# Minibinder variants against a mycobacterial PknH-like extracellular domain protein

Target, the PknH-like extracellular domain protein from Mycobacterium: MNADSLIVSLDDVRRIAGVAALTDASRPAVQPKHFTSDAPGPCASVSDQQAIFDDHWTQFRSVAYSGDSYSGVGDVKIRAVADVVQSVGVYPTNDAARATFDRLVPDLKACPGLHARNYDFTVQQPDASTVVLEFPGRSPWKTAYRVKSSVLVNVAALGFSQAEQTAETVLQNITDRIK

Starting binder: MIEIIFNLDGIIVIRAEKEDGGYEVIEVIDLSSDNLIKAFEGLDAIEEYLKNFENKEEIYEILARQIKFYARR

Predicted structure:
Amino acid sequence: MNADSLIVSLDDVRRIAGVAALTDASRPAVQPKHFTSDAPGPCASVSDQQAIFDDHWTQFRSVAYSGDSYSGVGDVKIRAVADVVQSVGVYPTNDAARATFDRLVPDLKACPGLHARNYDFTVQQPDASTVVLEFPGRSPWKTAYRVKSSVLVNVAALGFSQAEQTAETVLQNITDRIK
Amino acid sequence: MIEIIFNLDGIIVIRAEKEDGGYEVIEVIDLSSDNLIKAFEGLDAIEEYLKNFENKEEIYEILARQIKFYARR
Repeated sequence: MNADSLIVSLDDVRRIAGVAALTDASRPAVQPKHFTSDAPGPCASVSDQQAIFDDHWTQFRSVAYSGDSYSGVGDVKIRAVADVVQSVGVYPTNDAARATFDRLVPDLKACPGLHARNYDFTVQQPDASTVVLEFPGRSPWKTAYRVKSSVLVNVAALGFSQAEQTAETVLQNITDRIK
Repeated sequence: MIEIIFNLDGIIVIRAEKEDGGYEVIEVIDLSSDNLIKAFEGLDAIEEYLKNFENKEEIYEILARQIKFYARR
């Protein structure tokens, strides 16, 4: 299975998101990225690609589509970023992908209970292969993790009104491509 | 008037409009270093600058989420 074939195109994401101005300003990542942070241990998999995907994959792709998102808060003007990120890892076996996903679940469920600043999300697990994080408030952020066959998928969206629906639809489009 | 500008290259600029129509830069956050600890130190400085603003919590939430989300790109 080719990781590139699983990625939803810029044109399709523009249509799904309703944000024609999205661009793919950078090359797709082929290895999980790591940032130096002080995240509590269970919270690392919220955003850190190395924590999410580990190192047992045989192919990795991460693509970000980004554009401007304008808002005002009182006397402050904010030019934020509308963002959709798709990340896929292809593993040697179905069991390897499943084990990677199953390792995430207890950590993601434990993270909110630590009450660390900026980790105030809710966790839902609609089925055995899917976990969804939702950050409430005026800047909603949705991130979802799904395992199918030998593939682990992580999709996240932030910074525009359709962000949550976009993450759901992009996740499903990727899932449908996995044999 | 305060402007907060997220550059797609991972630079965030916070600036204030001066009486002459120019801008004073209050803080710059550079996410290109892959270091969220430094990025959040910059955010703490912005939070202190905005401490008397009525909407400071909403502004902080937007910035913190944008910074954290950028890390996964």

Nothing here has been tested in the lab, so every structure and every effect on binding is a model's prediction.

1. The first variant makes the loop change Leu8→Arg, and predicted affinity stays about the same. Leucine rests against the target's Val81, whereas arginine lies along target Ser66 and hydrogen-bonds to Thr23. Trading a hydrophobic contact for polar ones appears to be an even exchange, and the starting binder remains the working design.

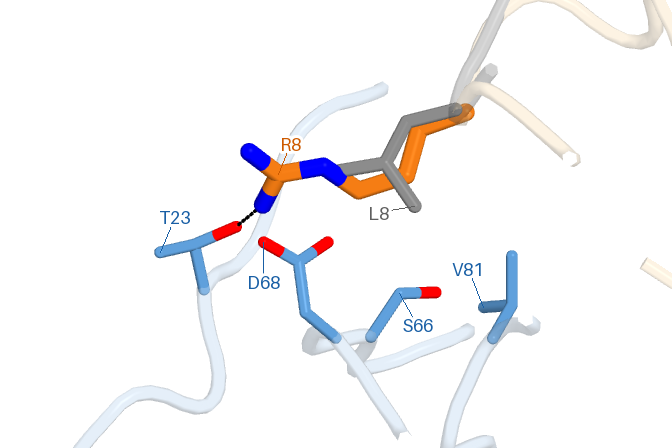
Leu8→Arg near target Thr23, Ser66 and Val81, with the old side chain in gray, the new one in orange and target residues in blue. The close-ups each come from a single predicted structure, whose polar contacts are dashed; the description keeps to bonds found in a majority of the models.

2. Asn35→Val in a loop, Leu36→Glu in helix 1 and Gln66→Ile in helix 2 are made together, and computed binding goes down sharply. In the working design, Asn35 touches the target's Thr36, Leu36 sits against Phe35 and Ser37 with a backbone bond to Thr36, and Gln66 hydrogen-bonds to the Val81 backbone. The variant cannot be placed reliably, so its contacts are unknown. Putting a charge beside an aromatic ring or removing the glutamine amide could each be costly, but the effects cannot be separated. All three are dropped.

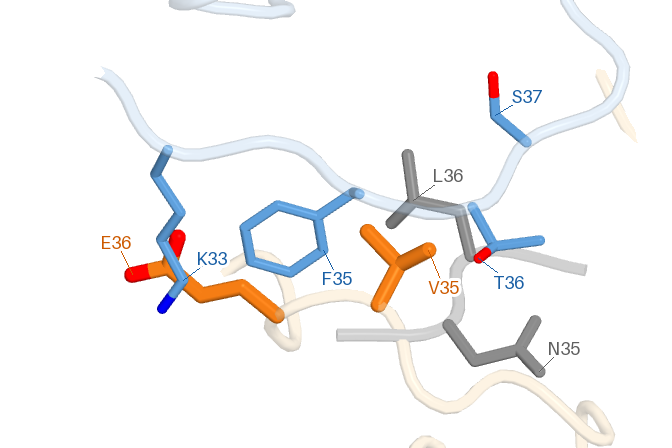
Leu36→Glu and Asn35→Val near target Phe35, Thr36 and Ser37, with the variant laid onto the earlier design's pose.

3. With Ala64→Ile in the binder's helix 2, predicted affinity is lower. Alanine only grazes the target's Asn118, while isoleucine presses against it. Binder Asp44 gains a salt bridge to target Arg117, but binder Tyr60 loses its hydrogen bond to Asn118, and binder Ile4 loses contact with target Ile78. The extra bulk may nudge the binder out of its seat, and alanine stays.

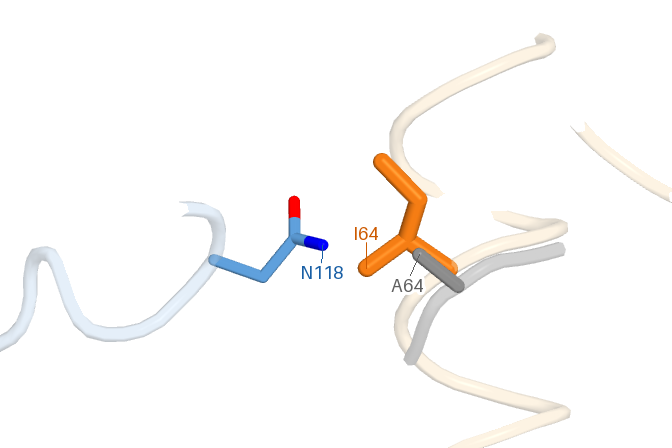
Ala64→Ile beside target Asn118.

4. Arg65→Lys, also in helix 2, leaves computed binding essentially level. Like arginine, lysine hydrogen-bonds to the backbone of target Pro136 and Ser139 and lies against Trp141 and Leu158, though it no longer reaches Phe135. A long chain with a positive tip seems to serve in either form. The working design keeps arginine.

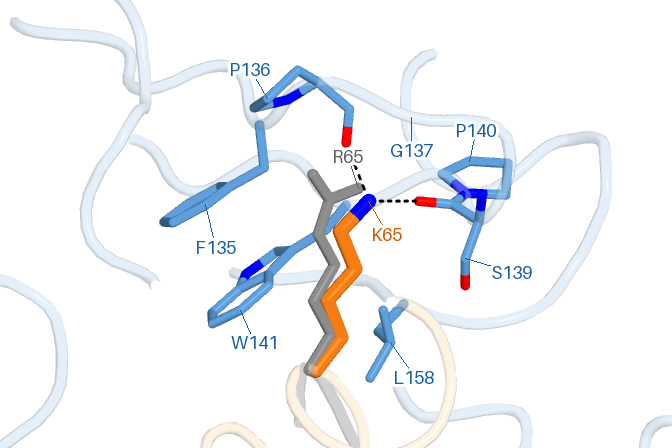
Arg65→Lys among target Phe135, Pro136, Ser139, Trp141 and Leu158.

5. The variant with Phe6→Val in strand 1 is predicted to bind better. Valine keeps the backbone hydrogen bond to target Arg79 and the contacts with Ala80 and Val81, and binder Ile59 now reaches target Ile78. A compact, β-branched residue suits a strand and may let the surfaces settle closer, although the local contacts alone do not explain the gain. This becomes the working design.

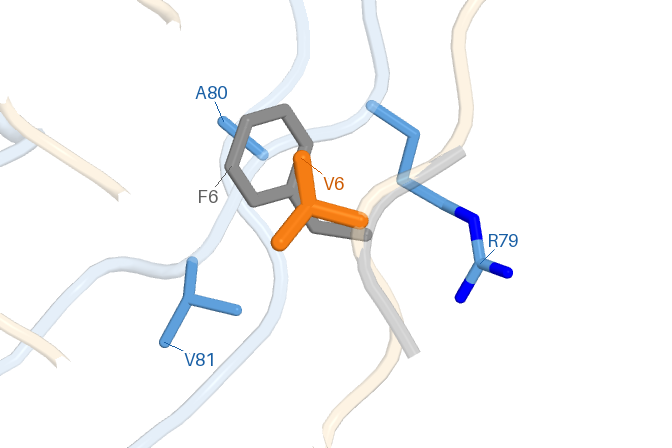
Phe6→Val next to target Arg79, Ala80 and Val81.

6. Arg65→His, Phe69→Ala and Arg72→Leu, all in helix 2, together leave predicted affinity about where it was. Histidine retains only the target's Ser139 backbone and Trp141 as partners. Alanine still touches Trp141 and Leu158 but gives up the phenyl ring's reach to Asp83, Val85, Ala156 and Ala157. Leucine loses a hydrogen bond to target Asn154 and meets Trp141. Gains and losses may be cancelling, and the set is not kept.

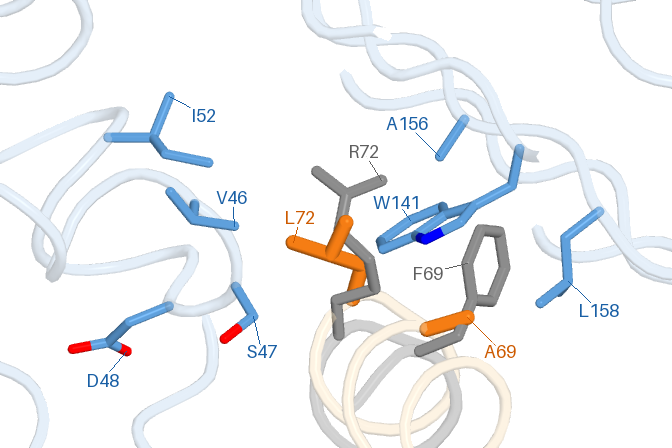
Arg72→Leu and Phe69→Ala near target Ser47, Trp141, Ala156 and Leu158.

7. Leu8→Arg is made again, now alongside Val6, and computed binding holds steady. Arginine preserves leucine's contacts with target Ser66 and Val81 and adds hydrogen bonds to Thr23 and the Ser66 backbone. These bonds may do little more than replace bonds to water. The working design is unchanged.

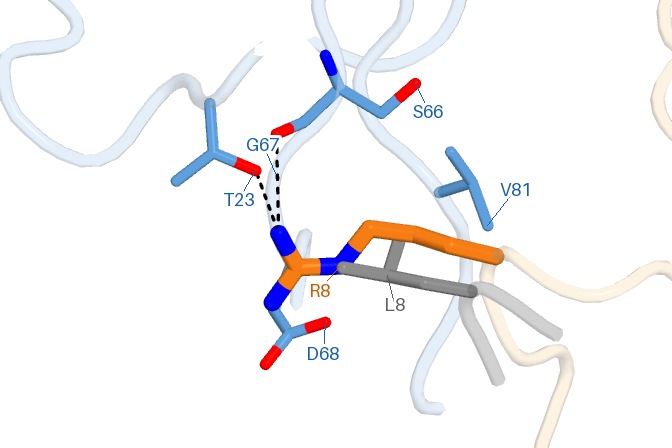
Leu8→Arg beside target Thr23, Ser66, Gly67 and Val81.

8. After Ala71→Ile, near the end of helix 2, the modelled interface deteriorates badly. Alanine sits against the target's Phe35, and isoleucine touches both Phe35 and Ser47. The added contact does not account for the loss. A likely reading is that the space suits a methyl group and a branched side chain crowds it, so alanine is retained.

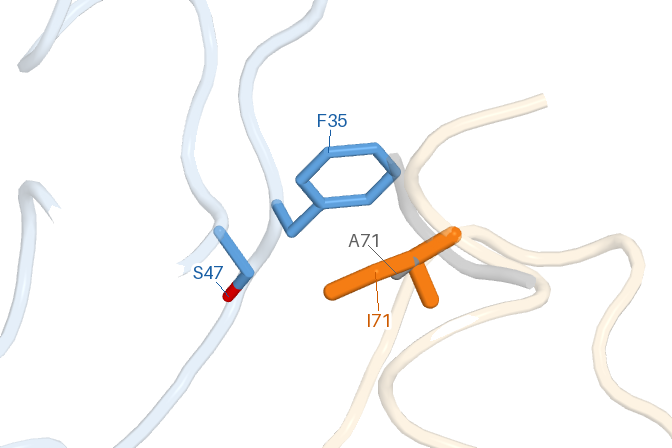
Ala71→Ile with target Phe35 and Ser47.

9. Ile4→Glu in strand 1 makes predicted affinity decrease steeply. Isoleucine rests on target Val76 while its backbone pairs with Lys77 and Arg79, but glutamate merely brushes Lys77. Binder Ile2 and Val6 lose their backbone bonds too, and binder Ile5 moves in against Val76 and Ile78 and bonds to Lys77. The strand seems to slip out of register, probably to keep the charge away from a hydrophobic patch. The change is discarded.

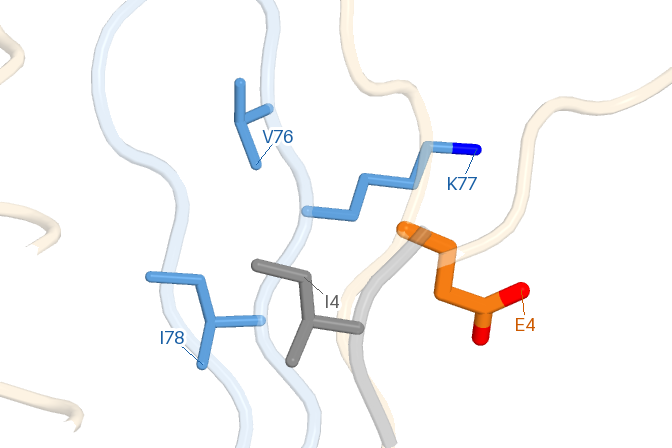
Ile4→Glu near target Val76, Lys77 and Ile78.

10. Leu8→Phe has no clear effect on computed binding. The ring keeps the loop's contacts with target Ser66 and Val81 and extends to Gly67. With aliphatic, aromatic and positively charged residues all faring alike, the position looks permissive. Leucine stays in the working design.

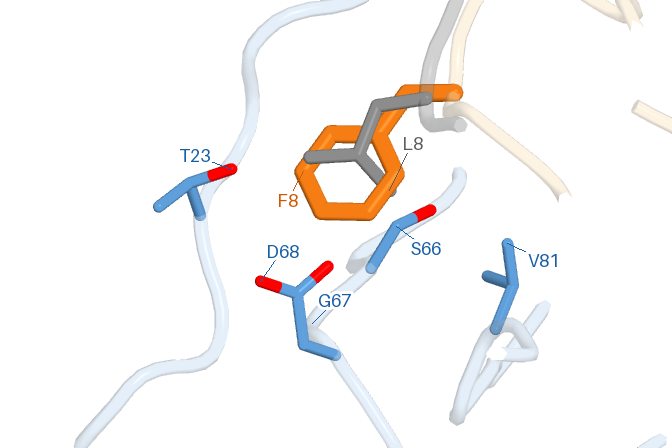
Leu8→Phe near target Ser66, Gly67 and Val81.

11. With Gln66→Arg in helix 2, the binder is predicted to bind much worse. Arginine still hydrogen-bonds to the backbone of target Val81, but it leaves Ala80 and touches Leu158. Other contacts fall away: binder Ile59 with target Ile78, binder Arg65 with Leu158, and binder Arg73's close contact with Asp83. A longer, charged side chain probably fits poorly in these largely nonpolar surroundings, and glutamine is kept.

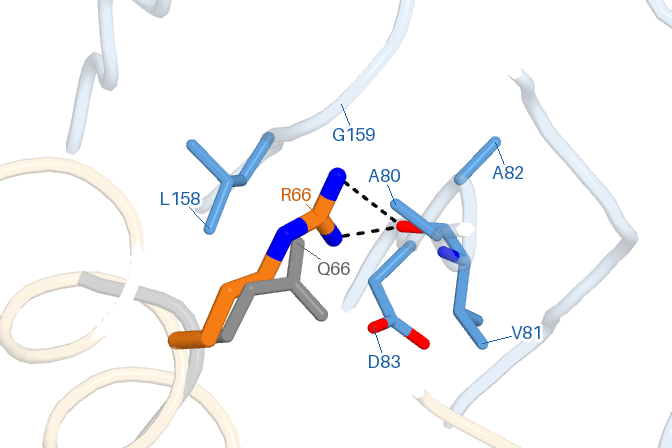
Gln66→Arg among target Ala80, Val81, Asp83 and Leu158.

12. Arg72→Leu is made on its own, and predicted affinity increases. Leucine gives up the hydrogen bond to target Asn154 but keeps the contact with Ser47 and the backbone bond to Gln49, and binder Ala71 now meets Ser47 as well. A shorter, uncharged residue may seat the end of helix 2 more snugly. The result suggests that the other two changes in variant 6 jointly offset this benefit. Leu72 joins the working design.

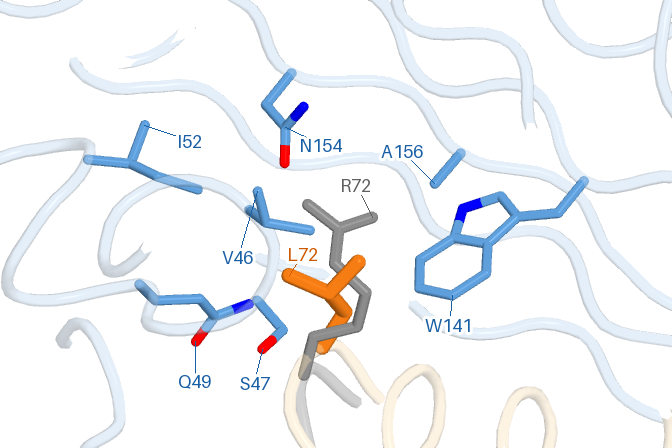
Arg72→Leu near target Ser47, Gln49, Trp141 and Asn154.

13. This variant combines Leu8→Arg and Asn55→Gly, both in loops, with Lys68→Leu in helix 2, and the modelled interface improves. Arg8 again hydrogen-bonds to target Thr23 and Ser66, while leaving Gly67 and Val81. Gly55 all but loses asparagine's contact with target Val73. Leu68 gives up target Asn118 but stays against Ser47, Tyr119 and Trp141, where a nonpolar side chain plausibly suits the aromatic rings. Arg8 made no difference alone in earlier designs, but no single change can be credited here. All three are carried forward.

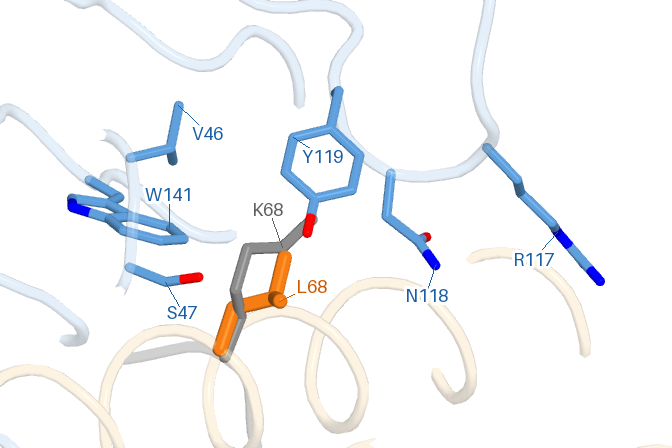
Lys68→Leu among target Ser47, Asn118, Tyr119 and Trp141.

14. Shortening a helix 2 side chain with Glu61→Asp leaves predicted affinity much the same. Glutamate hydrogen-bonds to the backbone of target Arg138 and Ser139, whereas aspartate makes no lasting contact with the target. Those bonds evidently add little in the model, and the working design keeps glutamate.

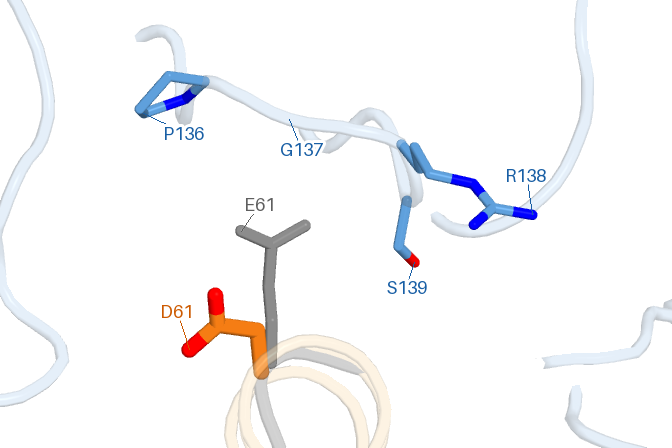
Glu61→Asp beside target Gly137, Arg138 and Ser139.

15. Computed binding hardly moves with Ile5→Asp in strand 1. Isoleucine scarcely meets the target's Arg79, and aspartate forms a salt bridge with it. The charge is tolerated, unlike at position 4, probably because adjacent strand residues point in opposite directions. The bridge may only repay the cost of shedding water, and the change is not adopted.

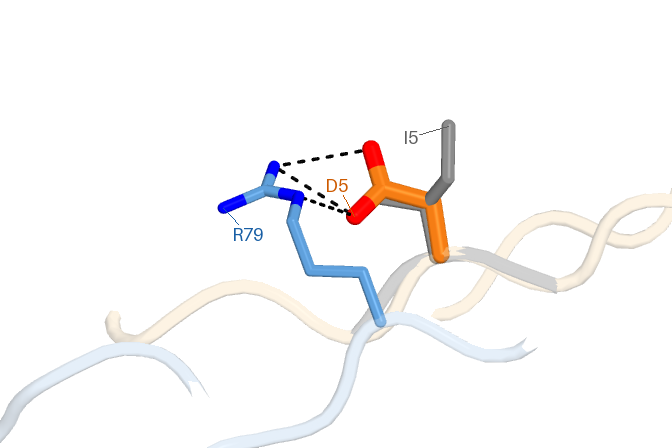
Ile5→Asp beside target Arg79.

16. The variant with Glu61→Leu is predicted to bind about as well as the working design. Leucine cannot make glutamate's hydrogen bonds to the target's Arg138 and Ser139 backbone, and it finds no stable contact in their place. As with aspartate, the result suggests that little depends on this side chain. Glutamate stays.

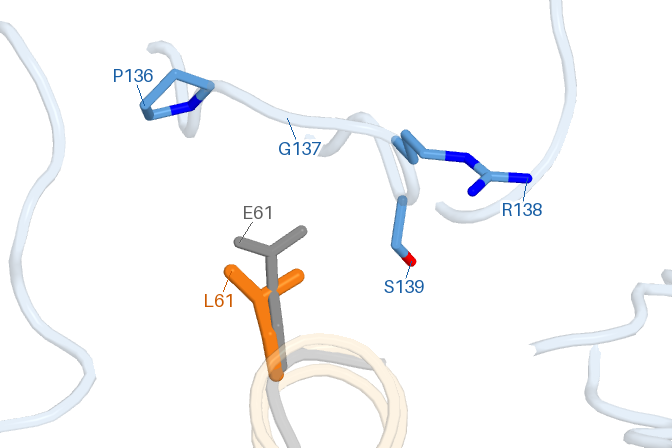
Glu61→Leu beside target Gly137, Arg138 and Ser139.

17. Leu68→Ile in helix 2 brings no appreciable shift in predicted affinity. Isoleucine keeps the contacts with target Tyr119 and Trp141 but loses Ser47, and binder Ile59 parts from target Ile78. The aromatic pair appears to accept either aliphatic shape, and leucine is retained.

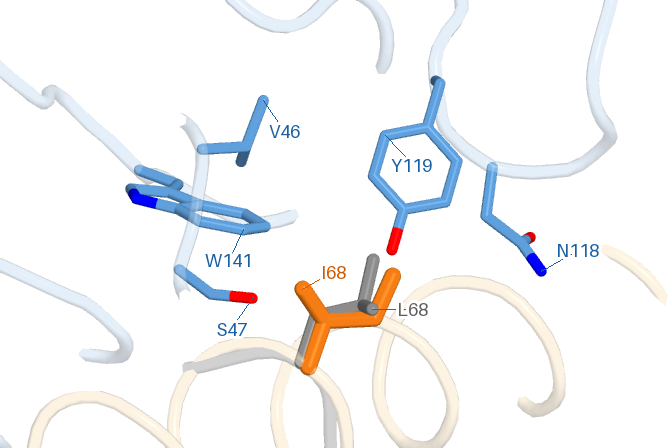
Leu68→Ile near target Ser47, Tyr119 and Trp141.

The best design overall is variant 13, which carries Phe6→Val, Leu8→Arg, Asn55→Gly, Lys68→Leu and Arg72→Leu. Its predicted affinity is far higher than the starting binder's, and its interface is modelled with confidence.

Final binder: MIEIIVNRDGIIVIRAEKEDGGYEVIEVIDLSSDNLIKAFEGLDAIEEYLKNFEGKEEIYEILARQILFYALR

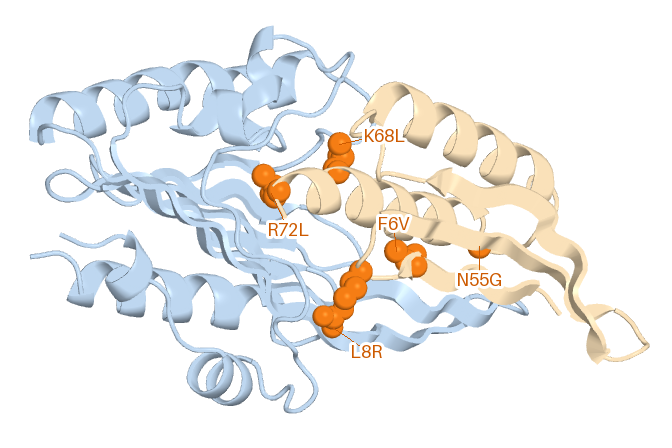
The whole final complex, with the target in pale blue, the binder in pale orange and the side chains that differ from the start as orange spheres.

The predictions favor a binder whose strand 1 pairs with the target's backbone at Lys77 and Arg79 through positions 2, 4 and 6. Position 4 should be hydrophobic to cover target Val76 and Ile78, and valine does better than phenylalanine at position 6. Binder residues 34 to 37 add a second foothold around target Phe35 and Thr36, though they are never varied alone.

Along helix 2, the model favors a small residue at positions 64 and 71, neutral glutamine at 66 against target Ala80 and Val81, and leucine over arginine at 72. Position 68 takes leucine or isoleucine against target Tyr119 and Trp141, and position 65 takes arginine or lysine to reach the backbone of Pro136 and Ser139. Binder Phe69 covers the patch around target Val85, Trp141 and Leu158, but its separate contribution is untested.

Binder positions 5, 8 and 61 accept varied chemistry, and gaining or losing a polar bond there does little to computed binding. What the predictions argue against is a negative charge at position 4, a long positive side chain at 66, branched bulk at 64 or 71, and the combination of Val35, Glu36 and Ile66.